The starting design is a 117-residue nanobody modelled against a CheC-like protein domain-containing protein from Thermococcus. Every structure and outcome here is computed, and none comes from an experiment.

Target sequence: MRRVNLVRELLEIALRESLAKIDPSGKMELSEFRVISSSDLVIEGLLEGVSLVGFAIGEGPELIMAFDFENSSAIVSRLLKLKKTGILETYDIRDLMESLLREMGNVIAGQFASRLSNIMGYDLLPSVPFPIKTVDQLERILNFLGGGKRLPVFVGLVHDDHGSNLDVYIIPSAGFIEKLAEHPEPFRRTFRRSRGVEYAR

Starting nanobody: QVQLQESGGGLVQPGGSLRLSCAASGSVSSILEMGWYRQAPGKQRELVAAIDRGGTTSYADSVKGRFTISRDNAKNTVYLQMNSLKPEDTAVYYCTALTKYYMEDYWGQGTQVTVSS

Folding the sequences together gives this model.
Amino acid sequence: MRRVNLVRELLEIALRESLAKIDPSGKMELSEFRVISSSDLVIEGLLEGVSLVGFAIGEGPELIMAFDFENSSAIVSRLLKLKKTGILETYDIRDLMESLLREMGNVIAGQFASRLSNIMGYDLLPSVPFPIKTVDQLERILNFLGGGKRLPVFVGLVHDDHGSNLDVYIIPSAGFIEKLAEHPEPFRRTFRRSRGVEYAR
Amino acid sequence: QVQLQESGGGLVQPGGSLRLSCAASGSVSSILEMGWYRQAPGKQRELVAAIDRGGTTSYADSVKGRFTISRDNAKNTVYLQMNSLKPEDTAVYYCTALTKYYMEDYWGQGTQVTVSS
Repeated sequence: MRRVNLVRELLEIALRESLAKIDPSGKMELSEFRVISSSDLVIEGLLEGVSLVGFAIGEGPELIMAFDFENSSAIVSRLLKLKKTGILETYDIRDLMESLLREMGNVIAGQFASRLSNIMGYDLLPSVPFPIKTVDQLERILNFLGGGKRLPVFVGLVHDDHGSNLDVYIIPSAGFIEKLAEHPEPFRRTFRRSRGVEYAR
Repeated sequence: QVQLQESGGGLVQPGGSLRLSCAASGSVSSILEMGWYRQAPGKQRELVAAIDRGGTTSYADSVKGRFTISRDNAKNTVYLQMNSLKPEDTAVYYCTALTKYYMEDYWGQGTQVTVSS
């Protein structure tokens, strides 16, 4: 079994369980969970700009969790309409989006860190949120996490019943990927049905 | 806040050696990693070498075996020993420090390394 696919399966269940805890009614759901390379994320940032809200999890940190709204998100469209009608005339839409990402991200990252701590058997505490606003900043973080080498980046698409689409990026350090890949067999077996995807190139 | 002071750059012939130093001051307890990036004219900045709090090092492929990064924790100073220098190593070398709270990246003012052939 490929190490990246094993890590993907573990991180996916941690995120799904976190969302279920936050919203037992099932209004928030993870509709997609895939792997891209850190190079692909940088290229995306060069083409489209970078506007993420990040959380460091663990002291190393062991991973960075970052959030953005998908471009086609209903929340983005709704905010743009309110600005055109003058209702949000005094607010910068980017600042409001960042504020929403901080709030949503804080809740999700807190639960994810708690789930991951239970899985790993030691405490992994989330940081306060921090903005990631430039490709240079993003690249510096990725270089740190990967020790100068490419990393897998795990991408979740989270929908709610209000039409919001949230991109969740999970970026373990190279050292933490090794620890996740070595996790005990019983947890891995819950993901047998979803294996088969190597990782994105 | 973290402040970084580089020294040790200069002009050297191909095959020669230089040693760069970078002293950190200010909120040094928050530093997760220190390292060196370089930027040649008309090119993007690239990682050269880094050393984290635990002493783990990383290197760009282009410098492996020729450059060595080390740290003196008592002085909050990192060193880059550059051996077997090539004209392609000509660049401004920047010391950087990544801090833990906001994953903020601090940069020195840069020191020129010129390898003339």

Residues are numbered sequentially along each chain, not by an antibody scheme. The nanobody sits on a target helix carrying Arg140, Ile141, Asn143 and Phe144. Its Glu33 and Asp105 form salt bridges with that arginine, and its CDR3 reaches across to the target's Ile64 and Phe130.

## Mutant 1: L32I, L98F, D105N

Once L32I, L98F and D105N are made, the binder is predicted to grip the target more loosely than the starting design does. Both original leucines rest on the target's Phe144, and Asp105 pairs with the target's Arg140. The mutant has no reliable pose, so altered shape and lost charge are both possible causes.

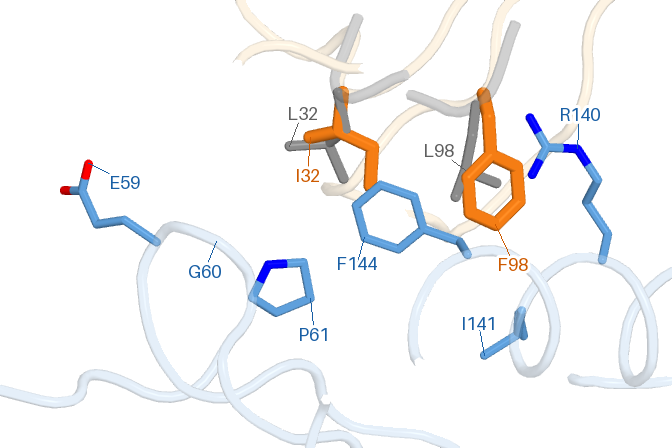
L98F and L32I near the target's Arg140, Ile141 and Phe144, with old side chains gray, new ones orange and target residues blue. Dashes in these pictures mark polar contacts in a single prediction; the text counts only contacts that most of the models share.

## Mutant 2: E33Q, R53S, D105E

When E33Q, R53S and D105E are introduced into the starting design, predicted binding is weakened. Glutamine at CDR1 position 33 removes one charge facing the target's Arg140, and glutamate at 105 lengthens the other. The binder's Arg53 has no stable contact to lose. The resulting placement is too uncertain to separate these effects.

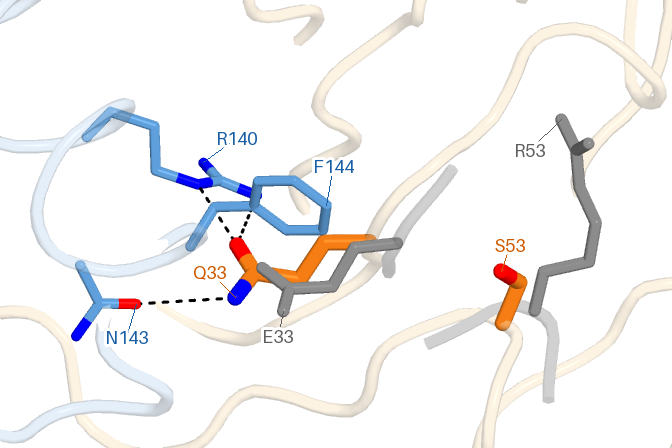
E33Q and R53S with the target's Arg140, Asn143 and Phe144.

## Mutant 3: Y102L

Relative to the starting design, Y102L weakens the predicted association. Tyr102 in CDR3 lies against the target's Phe130. Branched leucine may cover that ring less well, though the mutant gives no dependable structure to check.

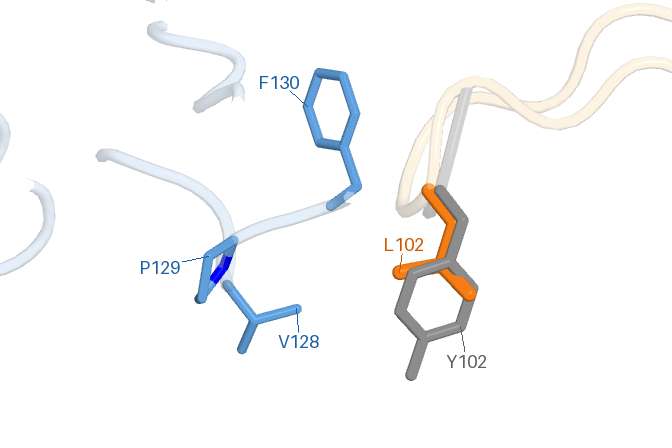
Y102L beside the target's Val128, Pro129 and Phe130.

## Mutant 4: S58A

With S58A, the binder is expected to hold the target more loosely. Ser58 in CDR2 hydrogen-bonds to the backbone of the target's Gly147. The mutant's pose is unresolved, but since alanine removes only the hydroxyl, that bond probably matters.

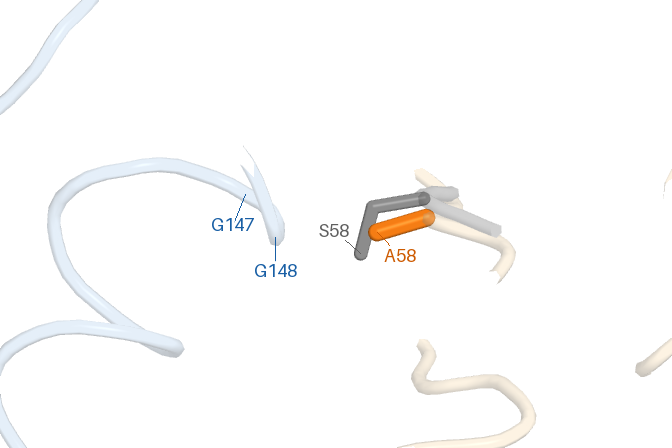
S58A beside the target's Gly147 and Gly148.

## Mutant 5: M103G

Introducing M103G improves predicted binding. Met103 in CDR3 lies among the target's Ile64, Phe130, Ile141 and Phe144, whereas glycine only grazes the surface. The pose shifts: the binder's Tyr102 takes over much of this hydrophobic patch and also reaches the target's Ala56 and Pro61, while framework Leu47 meets the target's Asn143. Removing the side chain seems to let its aromatic neighbour settle in. This mutant becomes the current lead.

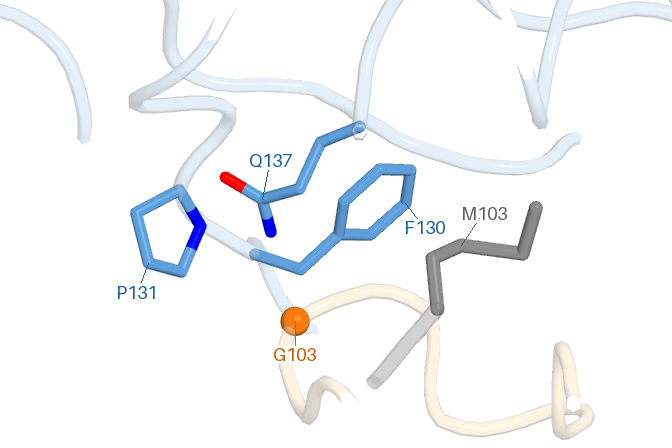
M103G with the target's Phe130, Pro131 and Gln137, the old binder laid onto the new pose.

## Mutant 6: L32R, S58N, Y102V

Relative to the current lead, L32R, S58N and Y102V greatly weaken the predicted association, leaving no trustworthy pose. Arginine puts a charge where the binder's Leu32 meets the target's Phe144, asparagine replaces a serine now bonded to the target's Asn143, and valine is much smaller than the tyrosine covering the patch. Any of these could contribute.

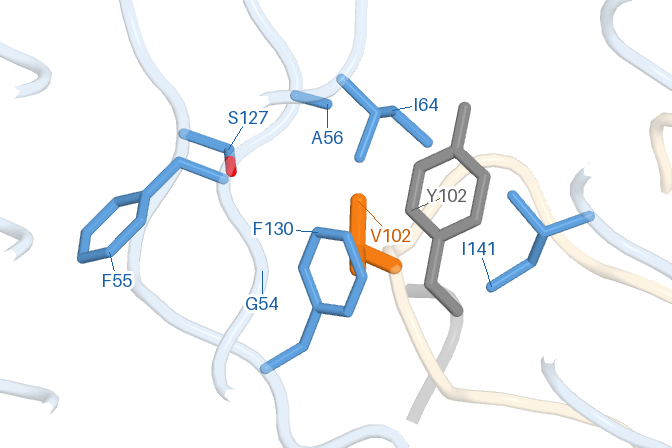
Y102V near the target's Ala56, Ile64, Phe130 and Ile141, the mutant laid onto the earlier pose.

## Mutant 7: G103F

Once G103F is made, the binder is predicted to grip far more loosely. Gly103 barely brushes the target, and the adjacent Tyr102 already occupies the patch. In this background a second ring may compete for room, but the mutant cannot be placed with confidence.

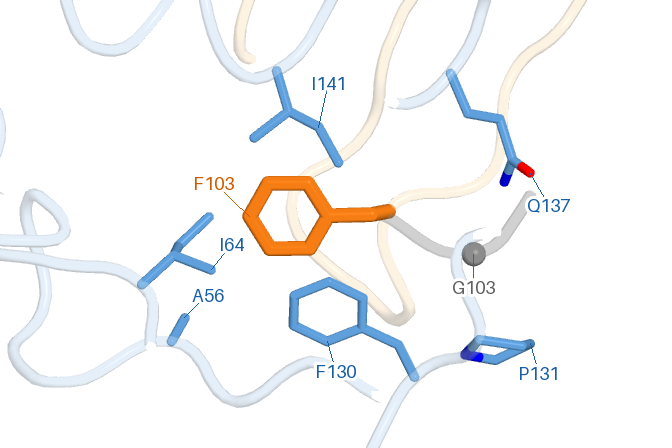
G103F near the target's Ile64, Phe130, Gln137 and Ile141, the mutant laid onto the earlier pose.

## Mutant 8: L32F, E33N, Y102F

When L32F, E33N and Y102F enter the current lead, predicted binding is sharply weakened. The first two reshape the CDR1 pair resting on the target's Phe144, and the third removes the hydroxyl from the ring in the patch. Without a firm pose, the cause stays open.

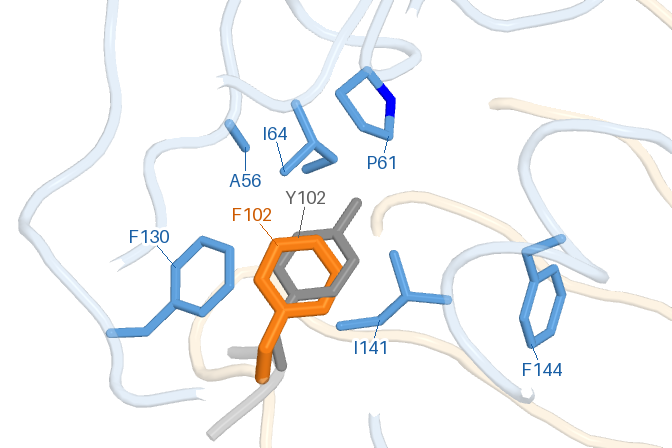
Y102F among the target's Ala56, Pro61, Ile64, Phe130 and Ile141.

## Mutant 9: S58Y, L98W, D105V

Against the current lead, S58Y, L98W and D105V greatly weaken the modelled association. Large rings replace the binder's Ser58, by the target's Asn143, and Leu98, on the target's Arg140 and Phe144. Valine cannot keep Asp105's salt bridge to that arginine. Crowding and charge loss are both plausible, and no clear binding mode emerges.

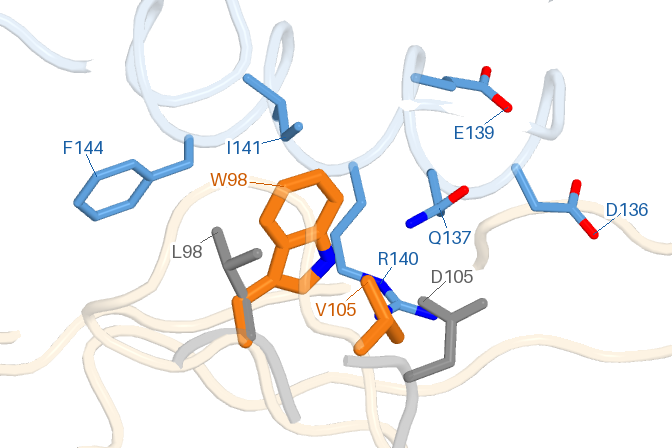
L98W and D105V by the target's Gln137, Arg140 and Phe144, the mutant laid onto the earlier pose.

## Mutant 10: E33S, Y101E, G103F

With E33S, Y101E and G103F, the binder is expected to grip more tightly. Where Glu33 leans on the target's Phe144, Ser33 hydrogen-bonds to the target's Arg140 through both side chain and backbone. Phe103 covers the target's Ala56, Pro61, Ile64, Phe130 and Ile141 and makes a backbone hydrogen bond to Gln137, while the binder's Tyr102 withdraws to the target's Phe130. Position 101 goes from a glancing contact to none that persists, and framework Tyr37 gains a hydrogen bond to the target's Glu139.

G103F alone scores much worse in the same background, so it appears to need one or both companions. All three carry forward.

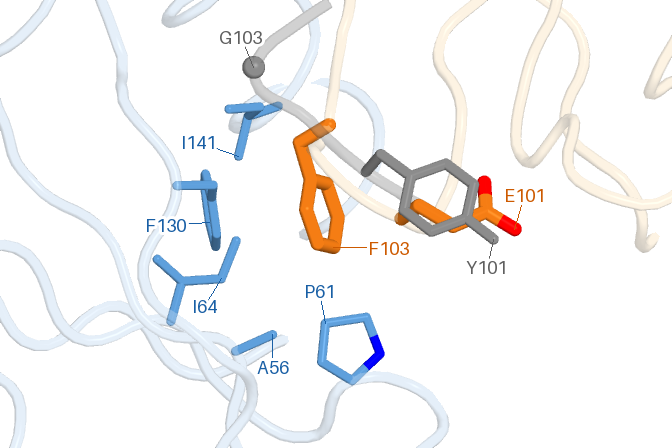
G103F and Y101E with the target's Ala56, Pro61, Ile64, Phe130 and Ile141, the old binder laid onto the new pose.

## Mutant 11: S33H, Y102N, F103M

When S33H, Y102N and F103M are introduced, predicted binding is much weakened. His33 gives up serine's bonds to the target's Arg140 for contacts with Asn143 and Phe144. The binder's Asn102 still touches the target's Phe130, but Met103 falls short of the target's Ala56 and Pro61. Lost bonds and thinner coverage may both count.

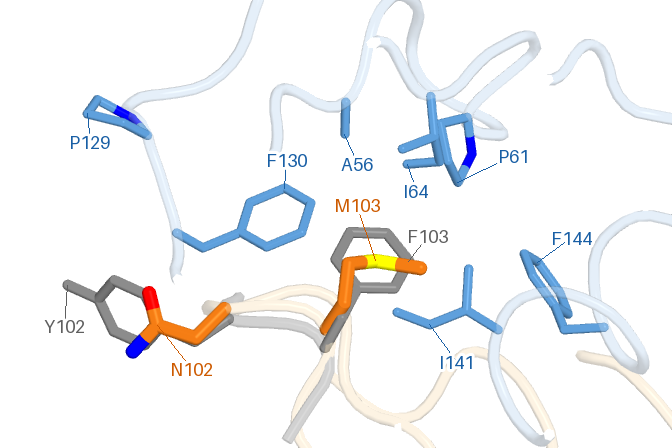
F103M and Y102N by the target's Ala56, Pro61, Ile64 and Phe130.

## Mutant 12: T96V

Relative to the current lead, T96V greatly weakens the predicted association and leaves the pose in doubt. Thr96 in CDR3 hydrogen-bonds to the target's Arg140. Valine has nearly the same shape without the hydroxyl, which suggests that this bond is important.

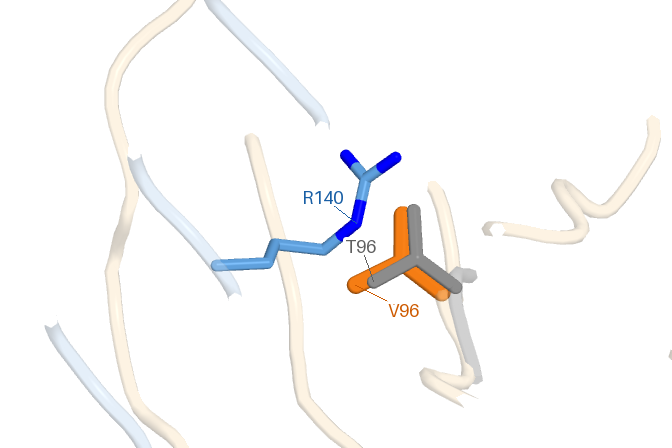
T96V beside the target's Arg140.

## Mutant 13: S33I

Once S33I is made, the binder is predicted to hold on far more loosely. Isoleucine cannot reproduce serine's side-chain bond to the target's Arg140, and its bulk may fit poorly there. No convincing pose is available to confirm this.

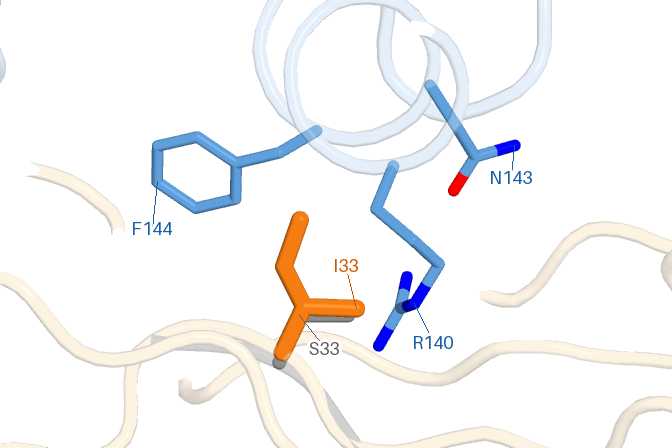
S33I with the target's Arg140, Asn143 and Phe144, the mutant laid onto the earlier pose.

## Mutant 14: E104A

When E104A is introduced, predicted binding is improved. Both glutamate and alanine at this CDR3 position only skim the target's Gln137, and the binder's Leu47 gains a contact with the target's Glu139. These contacts explain little, though shedding a charge near the acidic end of the target helix may help. The mutation is kept.

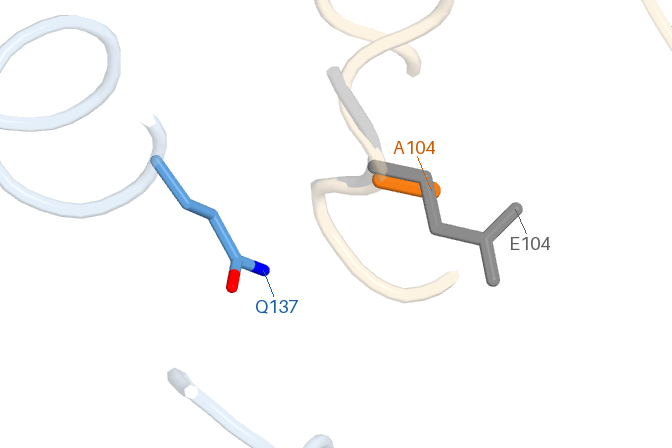
E104A beside the target's Gln137.

## Mutant 15: M34T, A50T, Y102M

Relative to the current lead, M34T, A50T and Y102M strengthen the predicted association. Ala50 in CDR2 hardly reaches the target, whereas Thr50 hydrogen-bonds to its Asn143. Binder position 34 remains marginal, and Met102 keeps tyrosine's contact with the target's Phe130. The new bond is a plausible contributor, but no mutant isolates it. This becomes the current lead.

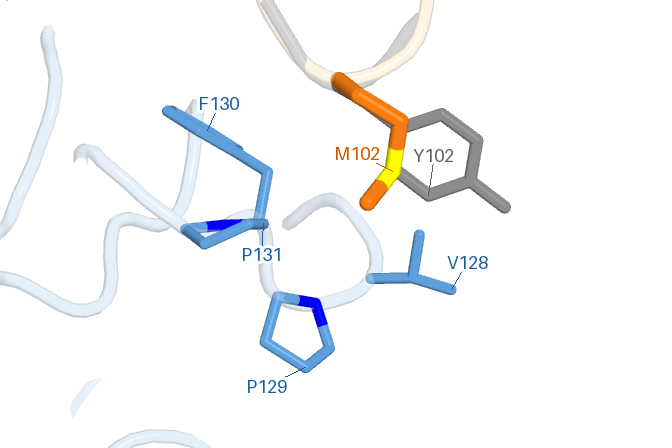
Y102M beside the target's Val128, Pro129, Phe130 and Pro131.

## Mutant 16: L98I

With L98I, the binder is expected to grip far more loosely. Leu98 in CDR3 fits against the target's Arg140, Ile141 and Phe144. Isoleucine loses Ile141, and the binder's Ser58 slips off the target's Gly148. Branching closer to the backbone apparently spoils a close fit.

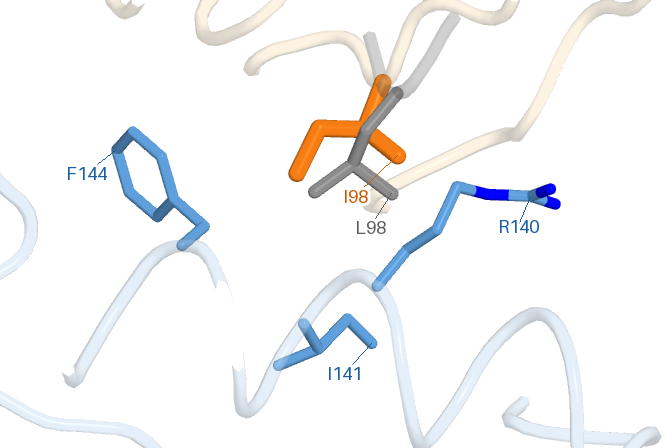
L98I against the target's Arg140, Ile141 and Phe144.

## Mutant 17: S33Q

Introducing S33Q weakens predicted binding. Gln33 keeps the bonds to the target's Arg140 and adds contacts with Asn143 and Phe144, so the contacts do not explain the loss. The site may simply suit a smaller side chain.

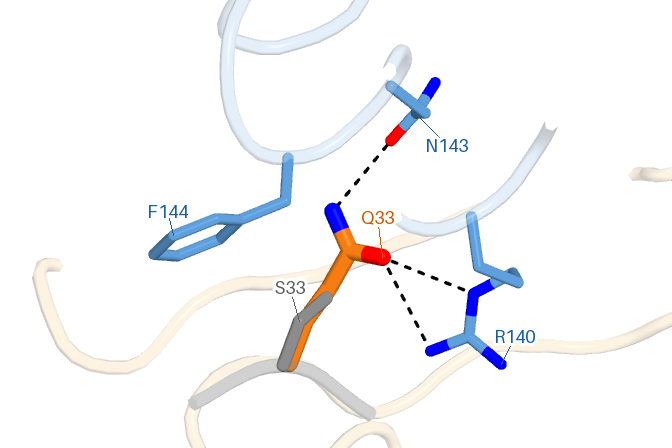
S33Q with the target's Arg140, Asn143 and Phe144.

## What the target wants

The best design is mutant 15, which differs from the start by E33S, M34T, A50T, Y101E, Y102M, M103F and E104A. It has a confidently modelled interface and is predicted to bind far better than the starting nanobody.

Final sequence: QVQLQESGGGLVQPGGSLRLSCAASGSVSSILSTGWYRQAPGKQRELVATIDRGGTTSYADSVKGRFTISRDNAKNTVYLQMNSLKPEDTAVYYCTALTKEMFADYWGQGTQVTVSS

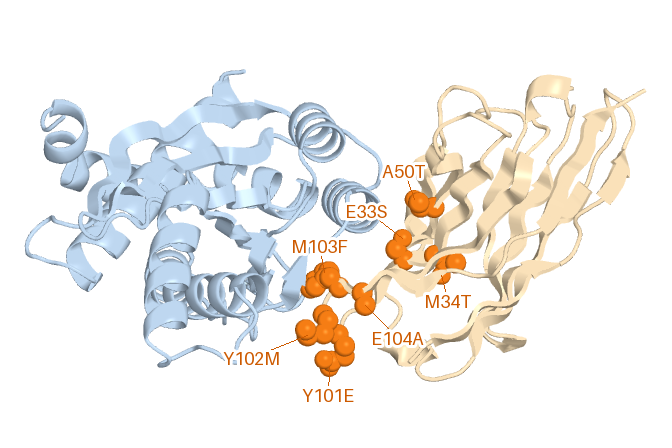
The final complex, with the target pale blue, the binder pale orange and side chains that differ from the start as orange spheres.

The predictions favor small hydroxyl residues along the target helix: the binder's Ser33 and Thr96 for Arg140, and its Thr50 and Ser58 for Asn143. They also favor leucine at binder position 98, against the target's Ile141 and Phe144, with Leu32 alongside. In the framework, Tyr37 and Arg45 supply polar partners for the target's Glu139 and Asp136.

The hydrophobic patch formed by the target's Ala56, Pro61, Ile64, Phe130 and Ile141 appears to want one aromatic ring from CDR3. Here that is the binder's Phe103, with Met102 at the edge and a small, neutral residue at 104.

The predictions argue against larger side chains at binder position 33, removing the hydroxyl at 58 or 96, isoleucine at 98, and adding a ring at 103 on its own while Tyr102 fills the patch.